A nanobody against an archaeal arsenate reductase

The target is an arsenate reductase from Archaea, or possibly one domain of it: MTFVYLYHYNRCSKSRQALQFLSDQSVSFELIDYHASPPSVETICDLIARSNHEPIEFVRKSSDLEFKPSGTLTDIATFLYTNPQHLQRPIIDVGTHVIIARPLKLLAVIPRFSSMFTDQ

The starting design is a nanobody: QVQLQESGGGLVQAGESLRLSCAASGGTSSINAMGWFRQAPGKEREFVASIRVSSGYTYAMDFVKGRFTISRDNSKNTLYLQMNSLKPEDTAVYYCAAVGPPYLRLFEGAVKYWGQGTQVTVSS

Co-folded model of the target and the binder:
Amino acid sequence: MTFVYLYHYNRCSKSRQALQFLSDQSVSFELIDYHASPPSVETICDLIARSNHEPIEFVRKSSDLEFKPSGTLTDIATFLYTNPQHLQRPIIDVGTHVIIARPLKLLAVIPRFSSMFTDQ
Amino acid sequence: QVQLQESGGGLVQAGESLRLSCAASGGTSSINAMGWFRQAPGKEREFVASIRVSSGYTYAMDFVKGRFTISRDNSKNTLYLQMNSLKPEDTAVYYCAAVGPPYLRLFEGAVKYWGQGTQVTVSS
């Protein structure tokens, strides 16, 4: 597989944990600061559609959020594009898999990382 | 090549039911999800409902929930849309759609295979 992308927010400890993991494993990756450069609706649709997570899992559980978005995958992606602060992080995209790494051990479904999470 | 063929469309009165079918043929083992889109005259094509092949998990638009039920017969490689309590605003051409790897879920940008469409007309 070619590129790895990390959707990252530096103030989030789980996001920093994912960043440290990729760095420690010498994984070549591109860091996406999604607060500064929000991914497009199409990009978010693509991420959700390649993941085994339910679309709503891409929306942060937060006391700031008065109501949860509903509707299609595209409706949720549209909400996240307009409200990037509510995008769940970290997201790791390796092409064949898109994983919300909460917890980090969910990366074990990716063959290149699976041995690093045995007995966890 | 996967080919999708819809059937079951027609003219019905408001409040009545129709059942759409979509027969899939060809190399269907690469299909991860199937579903339905619809396009009313002068409008963009819109998602209606989908089903994941491996799990049977379904997902549908809010305004069709309770009225439309998507299902699939694995032995016949046939997708169904049971449409109950039809309204004039359901009038559209209905398209069968399918996705394969790397996509696990259906959205228009991910669709690899489209059917030719079947007309549903609901008179008031």
């Amino acid at each position: 597989m070619t590129f790895v992308y990390l959707y990252h927010y530096n103030r989030c400890s789980k996001s920093r944990q994912a960043l440290q993991f990729l760095s420690d494993q010498s994984v070549s990756f591109e860091l996406i600061d999604y607060h500064a450069s929000p991914p497009s609706v199409e990009t978010i649709c693509d991420l959700i559609a390649r993941s085994n997570h339910e679309p709503i899992e891409f929306v942060r559980k937060s006391s700031d959020l008065e109501f949860k978005p509903s509707g299609t995958l595209t409706d949720i992606a549209t909400f996240l594009y307009t409200n990037p602060q509510h995008l769940q992080r970290p997201i790791i995209d390796v092409g064949t898999h898109v994983i919300i790494a909460r917890p980090l051990k969910l990366l074990a479904v990716i063959p290149r990382f699976s041995s690093m999470f045995t007995d966890q | 090549q996967v080919q999708l063929q819809e059937s079951g469309g027609g003219l019905v009165q408001a409040g009545e039911s129709l059942r759409l079918s979509c027969a899939a043929s060809g190399g269907t083992s690469s299909i991860n999800a199937m579903g339905w889109f619809r396009q009313a005259p002068g409008k963009e094509r819109e998602f209606v409902a989908s089903i994941r092949v491996s799990s049977g998990y379904t997902y549908a638009m809010d305004f069709v929930k309770g009225r439309f039920t998507i299902s699939r017969d694995n032995s016949k490689n046939t997708l169904y849309l049971q449409m109950n309590s039809l309204k004039p605003e359901d009038t559209a051409v209905y398209y069968c759609a399918a996705v394969g790897p790397p996509y696990l879920r259906l959205f228009e940008g991910a669709v690899k295979y489209w059917g030719q469409g079947t007309q549903v007309t609901v008179s008031s």

Residues are numbered sequentially along each chain, without an antibody numbering scheme. All structures and binding outcomes here are computed predictions, untested by experiment.

The nanobody lays CDR3 against the target helix bearing Cys45, Asp46, Ala49 and Arg50, and against the loop that follows. Binder residues Pro102, Tyr103 and Phe107 rest on the helix, Leu104 and Arg105 form backbone hydrogen bonds with target Ala49, and Arg105 pairs with target Glu54. From CDR2, Arg52, Tyr57 and Tyr59 hydrogen-bond to the target's Asn52, Glu54 and Gly71, respectively. Framework residues Phe47 and Met61 lean on target Thr72. Each design is compared with the template, the best design so far.

1. There is reason to expect that glutamine in place of Arg52 makes binding stronger. The arginine's hydrogen bond to target Asn52 disappears, and glutamine finds no lasting partner. Binder Arg105 gains packing against target Ile48 and loses it against Glu54, while keeping the salt bridge. These shifts do not clearly explain the gain. This design becomes the template.

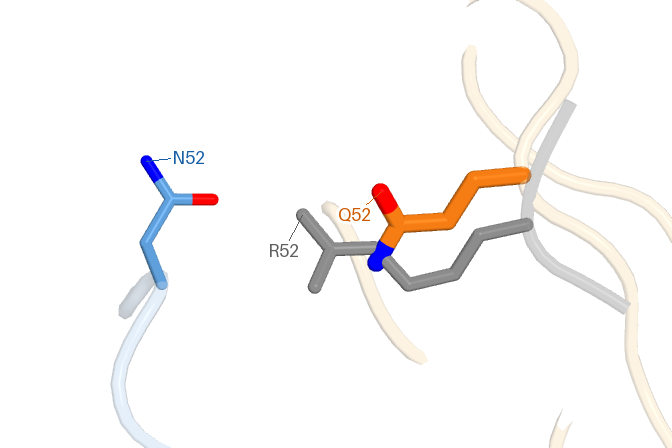
Glutamine (orange) in place of Arg52 (gray), with target Asn52 (blue). Only one of the repeated predictions is pictured each time, with dashes for its possible hydrogen bonds; the text follows the consensus of the predictions, so the two can differ.

2. Once asparagine is introduced in place of Arg105, the nanobody is predicted to bind far more weakly. Arginine lies along the target's Ile48, Ala49, Pro55 and Leu73, hydrogen-bonds to the His53 backbone and pairs with Glu54. With asparagine, the binder cannot be placed reliably, plausibly because a short, neutral side chain lacks both the reach and the charge. Arg105 stays.

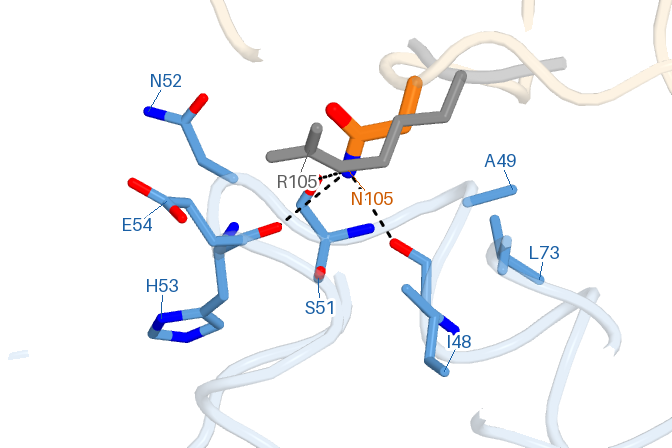
Asparagine in place of Arg105, with target residues including Ile48, His53 and Glu54.

3. For aspartate in place of Tyr103, the computed verdict is strongly detrimental. Tyrosine covers target Asp46, Ala49 and Arg50 and hydrogen-bonds to Asp46. The variant has no dependable binding geometry. Removing the ring probably costs packing, and a carboxylate may also repel target Asp46. The template is unchanged.

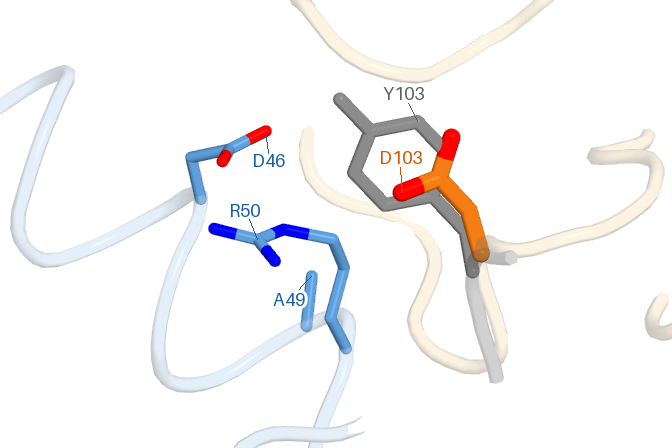
Aspartate in place of Tyr103, overlaid on the template's pose, with target Asp46, Ala49 and Arg50.

4. Phenylalanine in place of Leu104, together with tyrosine in place of Leu106, can be expected to make binding much weaker. In the template, Leu104 sits against target Asn52 and bonds through its backbone to Ala49, while Leu106 only grazes target Leu73. No trustworthy complex emerges. The larger rings may crowd the loop, but neither substitution can be blamed alone, and neither is kept.

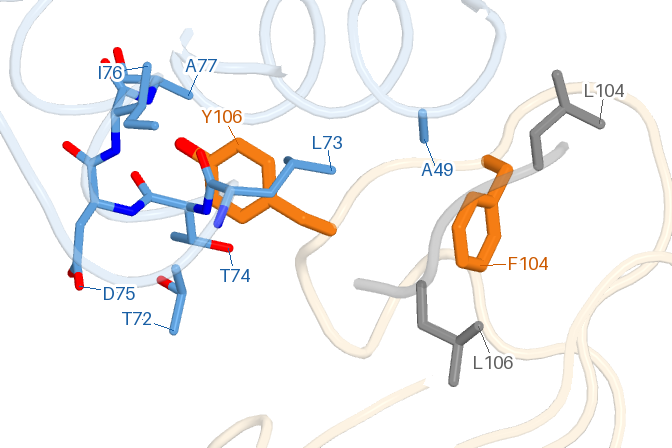
Phenylalanine and tyrosine in place of Leu104 and Leu106, on the template's pose, with target residues including Ala49 and Leu73.

5. With threonine in place of Tyr59, the modelled nanobody becomes a tighter binder. Tyrosine hydrogen-bonds to the backbone of target Gly71, whereas threonine makes no persistent contact. The contacts leave the improvement unexplained, a reminder that a visible hydrogen bond need not be a net benefit. Thr59 joins Gln52 in the template.

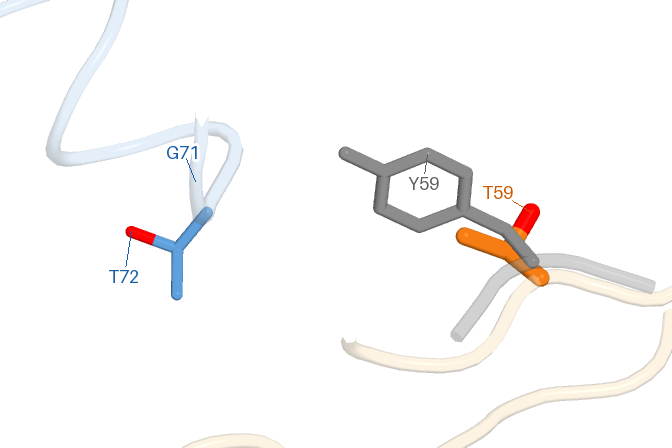
Threonine in place of Tyr59, with target Gly71 and Thr72.

6. Valine in place of Phe107 is predicted to be highly detrimental. The phenyl ring presses against target Cys45, Asp46, Ala49 and Leu73, but valine merely brushes Cys45, Ala49 and Thr74. Both side chains are hydrophobic, so this patch seems to need the reach and broad face of a ring. Valine is not carried forward.

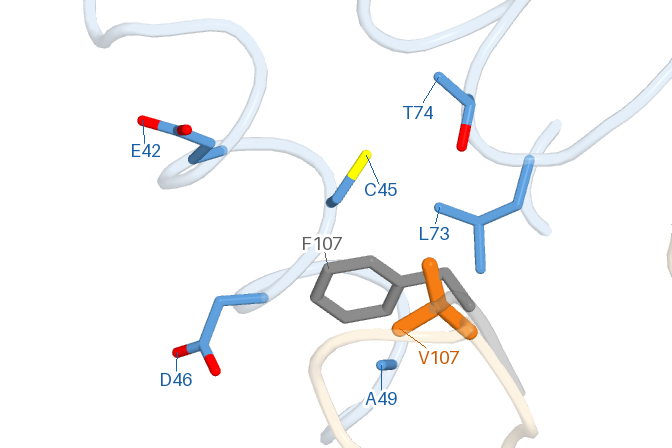
Valine in place of Phe107, with target residues including Cys45, Asp46, Ala49 and Leu73.

7. There is reason to expect that serine in place of Arg105 makes binding far weaker. The model settles on no convincing arrangement. Serine can form hydrogen bonds, but is presumably too short to cover target Ile48, Pro55 and Leu73, and it has no charge to offer Glu54. The template keeps arginine.

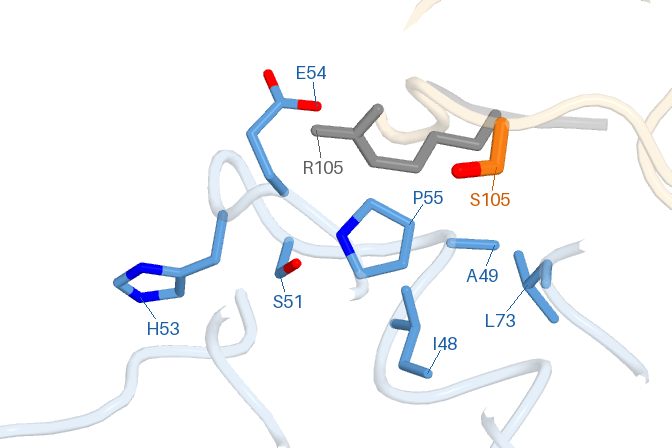
Serine in place of Arg105, with target residues including Ile48, Glu54, Pro55 and Leu73.

8. Once glycine stands in place of Leu104, predicted binding becomes much weaker. Leucine's contacts with target Ala49 and Asn52 give way to an uncertain placement of the binder. Glycine could in principle make the same backbone hydrogen bond, so lost side-chain packing or added loop flexibility is the likely cost. Leu104 remains.

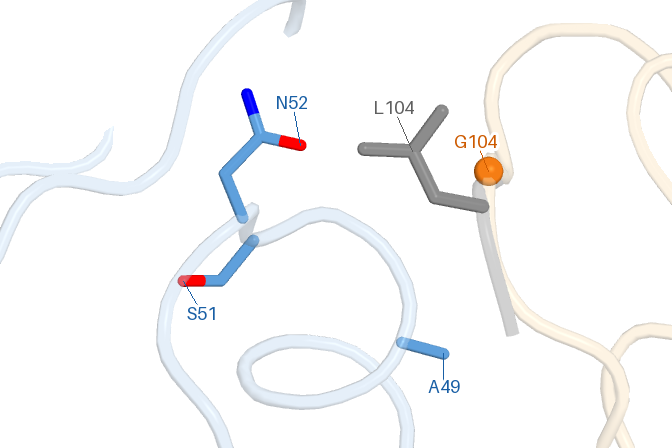
Glycine in place of Leu104, on the template's pose, with target Ala49, Ser51 and Asn52.

9. For histidine in place of Arg105, the modelled verdict is strongly detrimental. Histidine preserves packing with target Ala49, Pro55 and Leu73 and hydrogen bonds to the Ala49 and His53 backbones, and also bonds to the Ser51 backbone. However, the Ile48 contact and Glu54 salt bridge vanish. Elsewhere, binder Tyr57 loses its bond to target Glu54 and binder Met61 leaves target Gly71, while binder Phe47 and Thr59 meet target Thr72. With so much retained, the missing charge pair is a plausible cause. The template stands.

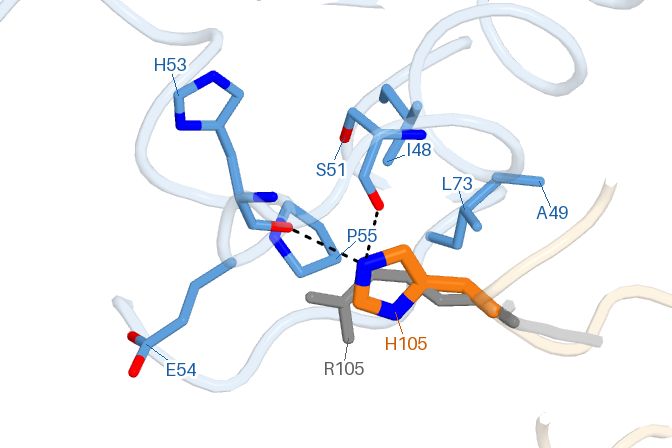
Histidine in place of Arg105, with target residues including Ile48, Ser51, His53 and Glu54.

10. Aspartate in place of Tyr57, together with tyrosine in place of Phe107, can be expected to make binding stronger. Tyr107 keeps the ring's earlier contacts and adds packing and a hydrogen bond with target Glu42. Asp57 gives up a hydrogen bond to target Glu54 and puts a like charge near it. Binder Phe47 and Leu104 gain contact with target Thr72 and Arg50, respectively, while binder Met61 loses target Gly71. The new hydroxyl looks helpful and the aspartate less so, but neither substitution is tested alone. Both enter the template.

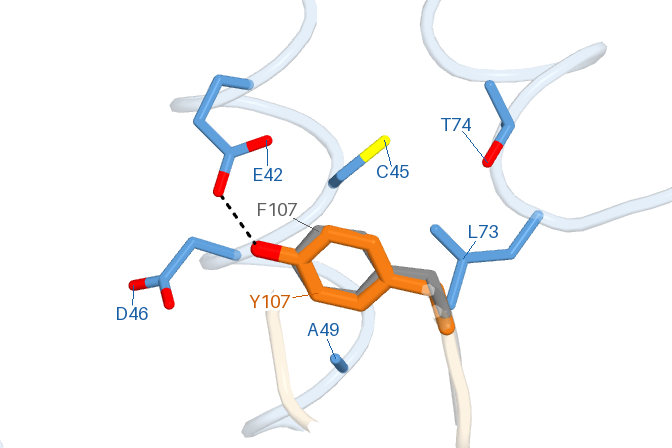
Tyrosine in place of Phe107, with target residues including Glu42, Cys45, Asp46 and Leu73.

11. With leucine in place of Tyr103, the nanobody is predicted to become a far weaker binder. Its position on the target is unresolved. Leucine lacks the flat ring that covers target Ala49 and Arg50 and has no hydroxyl for Asp46, suggesting that hydrophobicity alone is insufficient. Tyr103 stays.

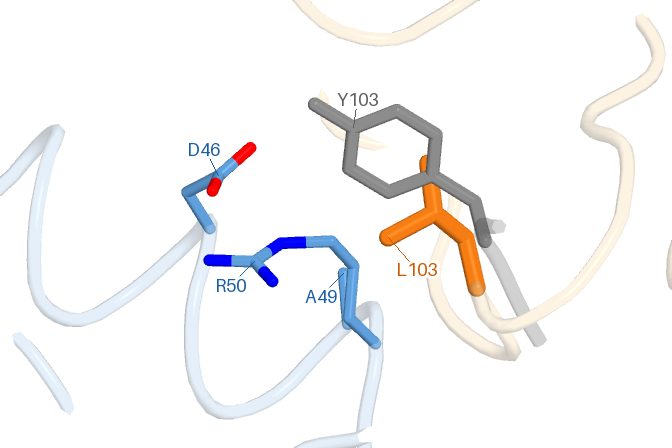
Leucine in place of Tyr103, on the template's pose, with target Asp46, Ala49 and Arg50.

12. For threonine in place of Pro102 plus arginine in place of Leu104, the computed verdict is highly detrimental. Both original residues touch target Arg50, and leucine also meets Ser51 and Asn52. The variant yields no reliable complex. Losing proline may loosen the loop, and arginine may repel target Arg50, but the effects cannot be separated. Neither is adopted.

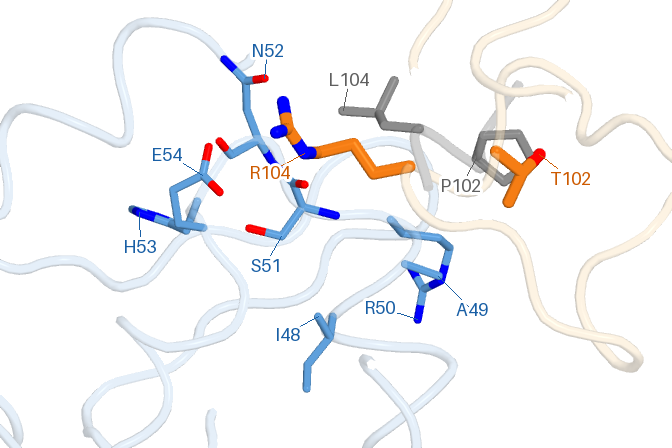
Threonine and arginine in place of Pro102 and Leu104, on the template's pose, with target Ile48 through Glu54.

13. There is reason to expect that glycine in place of Pro102, with lysine in place of Arg105, makes binding much weaker. No credible binding mode is found. Glycine removes the ring that rests on target Arg50. Lysine keeps a positive charge but lacks the guanidinium group, which can engage target Glu54 and the Ser51 and His53 backbones together. Either or both could be responsible, and the template is unchanged.

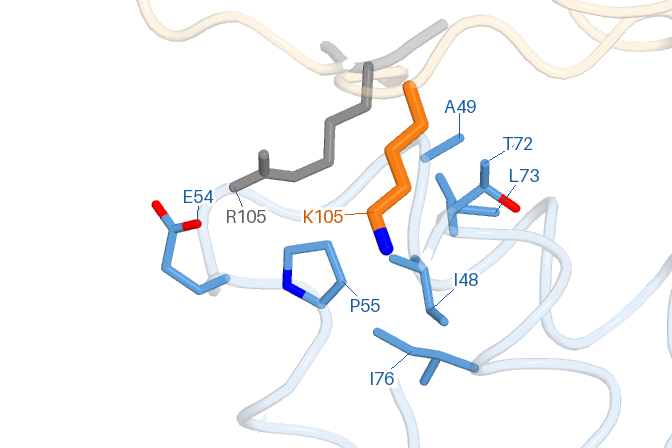
Lysine in place of Arg105, on the template's pose, with target residues including Ile48, Glu54 and Leu73.

14. Once tyrosine is introduced in place of Thr59 and glutamine in place of Tyr103, modelled binding becomes far weaker. Thr59 has no stable contact to lose, whereas Tyr103 engages target Asp46, Ala49 and Arg50. The variant cannot be positioned with confidence. Losing that ring is a likely cause, although the design also reverses an earlier favorable substitution. Both changes are dropped.

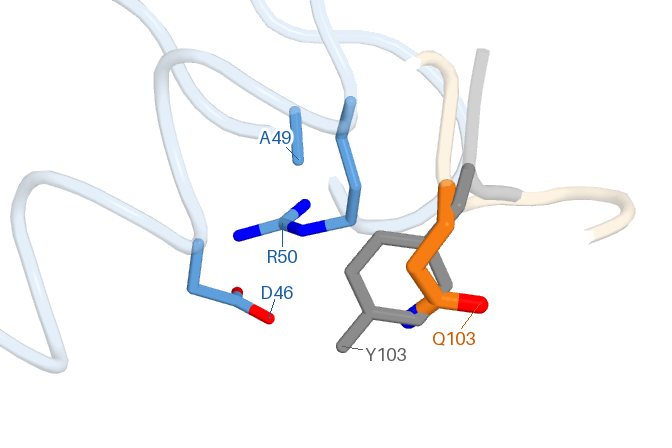
Glutamine in place of Tyr103, on the template's pose, with target Asp46, Ala49 and Arg50.

15. Asparagine in place of Tyr103 is predicted to be strongly detrimental. No well-defined complex results. An amide can donate a hydrogen bond, but probably cannot reach target Asp46 while covering Ala49 and Arg50 as tyrosine does. The template retains Tyr103.

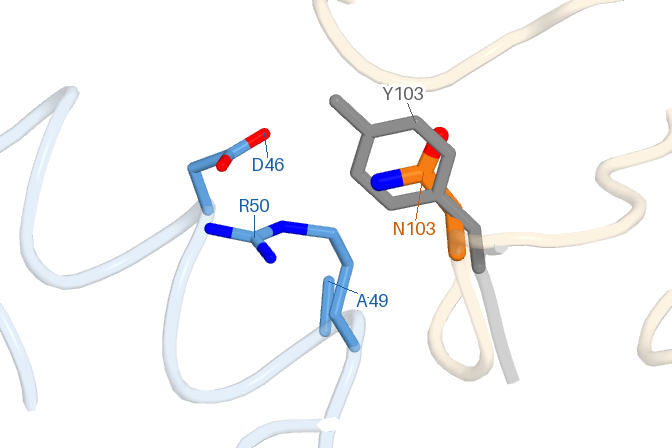
Asparagine in place of Tyr103, on the template's pose, with target Asp46, Ala49 and Arg50.

The best overall is design 10, carrying Gln52, Asp57, Thr59 and Tyr107: QVQLQESGGGLVQAGESLRLSCAASGGTSSINAMGWFRQAPGKEREFVASIQVSSGDTTAMDFVKGRFTISRDNSKNTLYLQMNSLKPEDTAVYYCAAVGPPYLRLYEGAVKYWGQGTQVTVSS

It is predicted to bind far better than the starting design, with moderate confidence in the modelled interface.

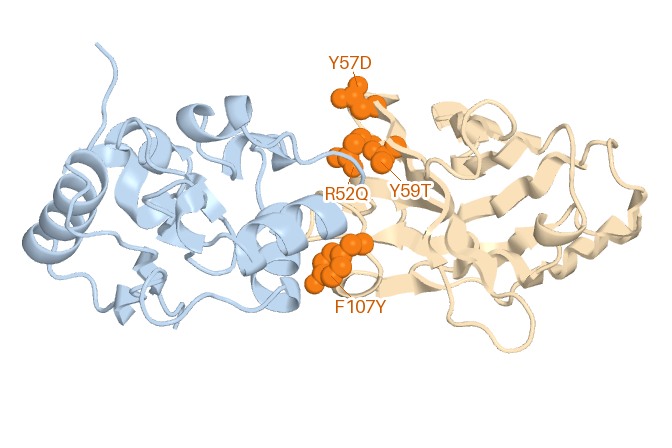
The final complex, with the target pale blue, the binder pale orange and the substituted side chains as orange spheres.

The predictions favor a binder whose CDR3 carries the interface around target Ala49. They favor tyrosine at binder position 103, to cover the helix and bond to target Asp46, and arginine at 105, to combine extended packing with a salt bridge to target Glu54. Binder position 107 appears to need an aromatic ring, with tyrosine also reaching target Glu42. Leucine is preferred at 104, and Pro102 is sensible to keep, though it is never changed alone. CDR2 is more forgiving: glutamine at 52 and threonine at 59 are favored despite lost hydrogen bonds, while the value of Asp57 alone is unknown. The substitutions to avoid, by these predictions, are those that remove the rings at binder positions 103 or 107, strip the side chain from 104, or put a shorter, neutral residue at 105.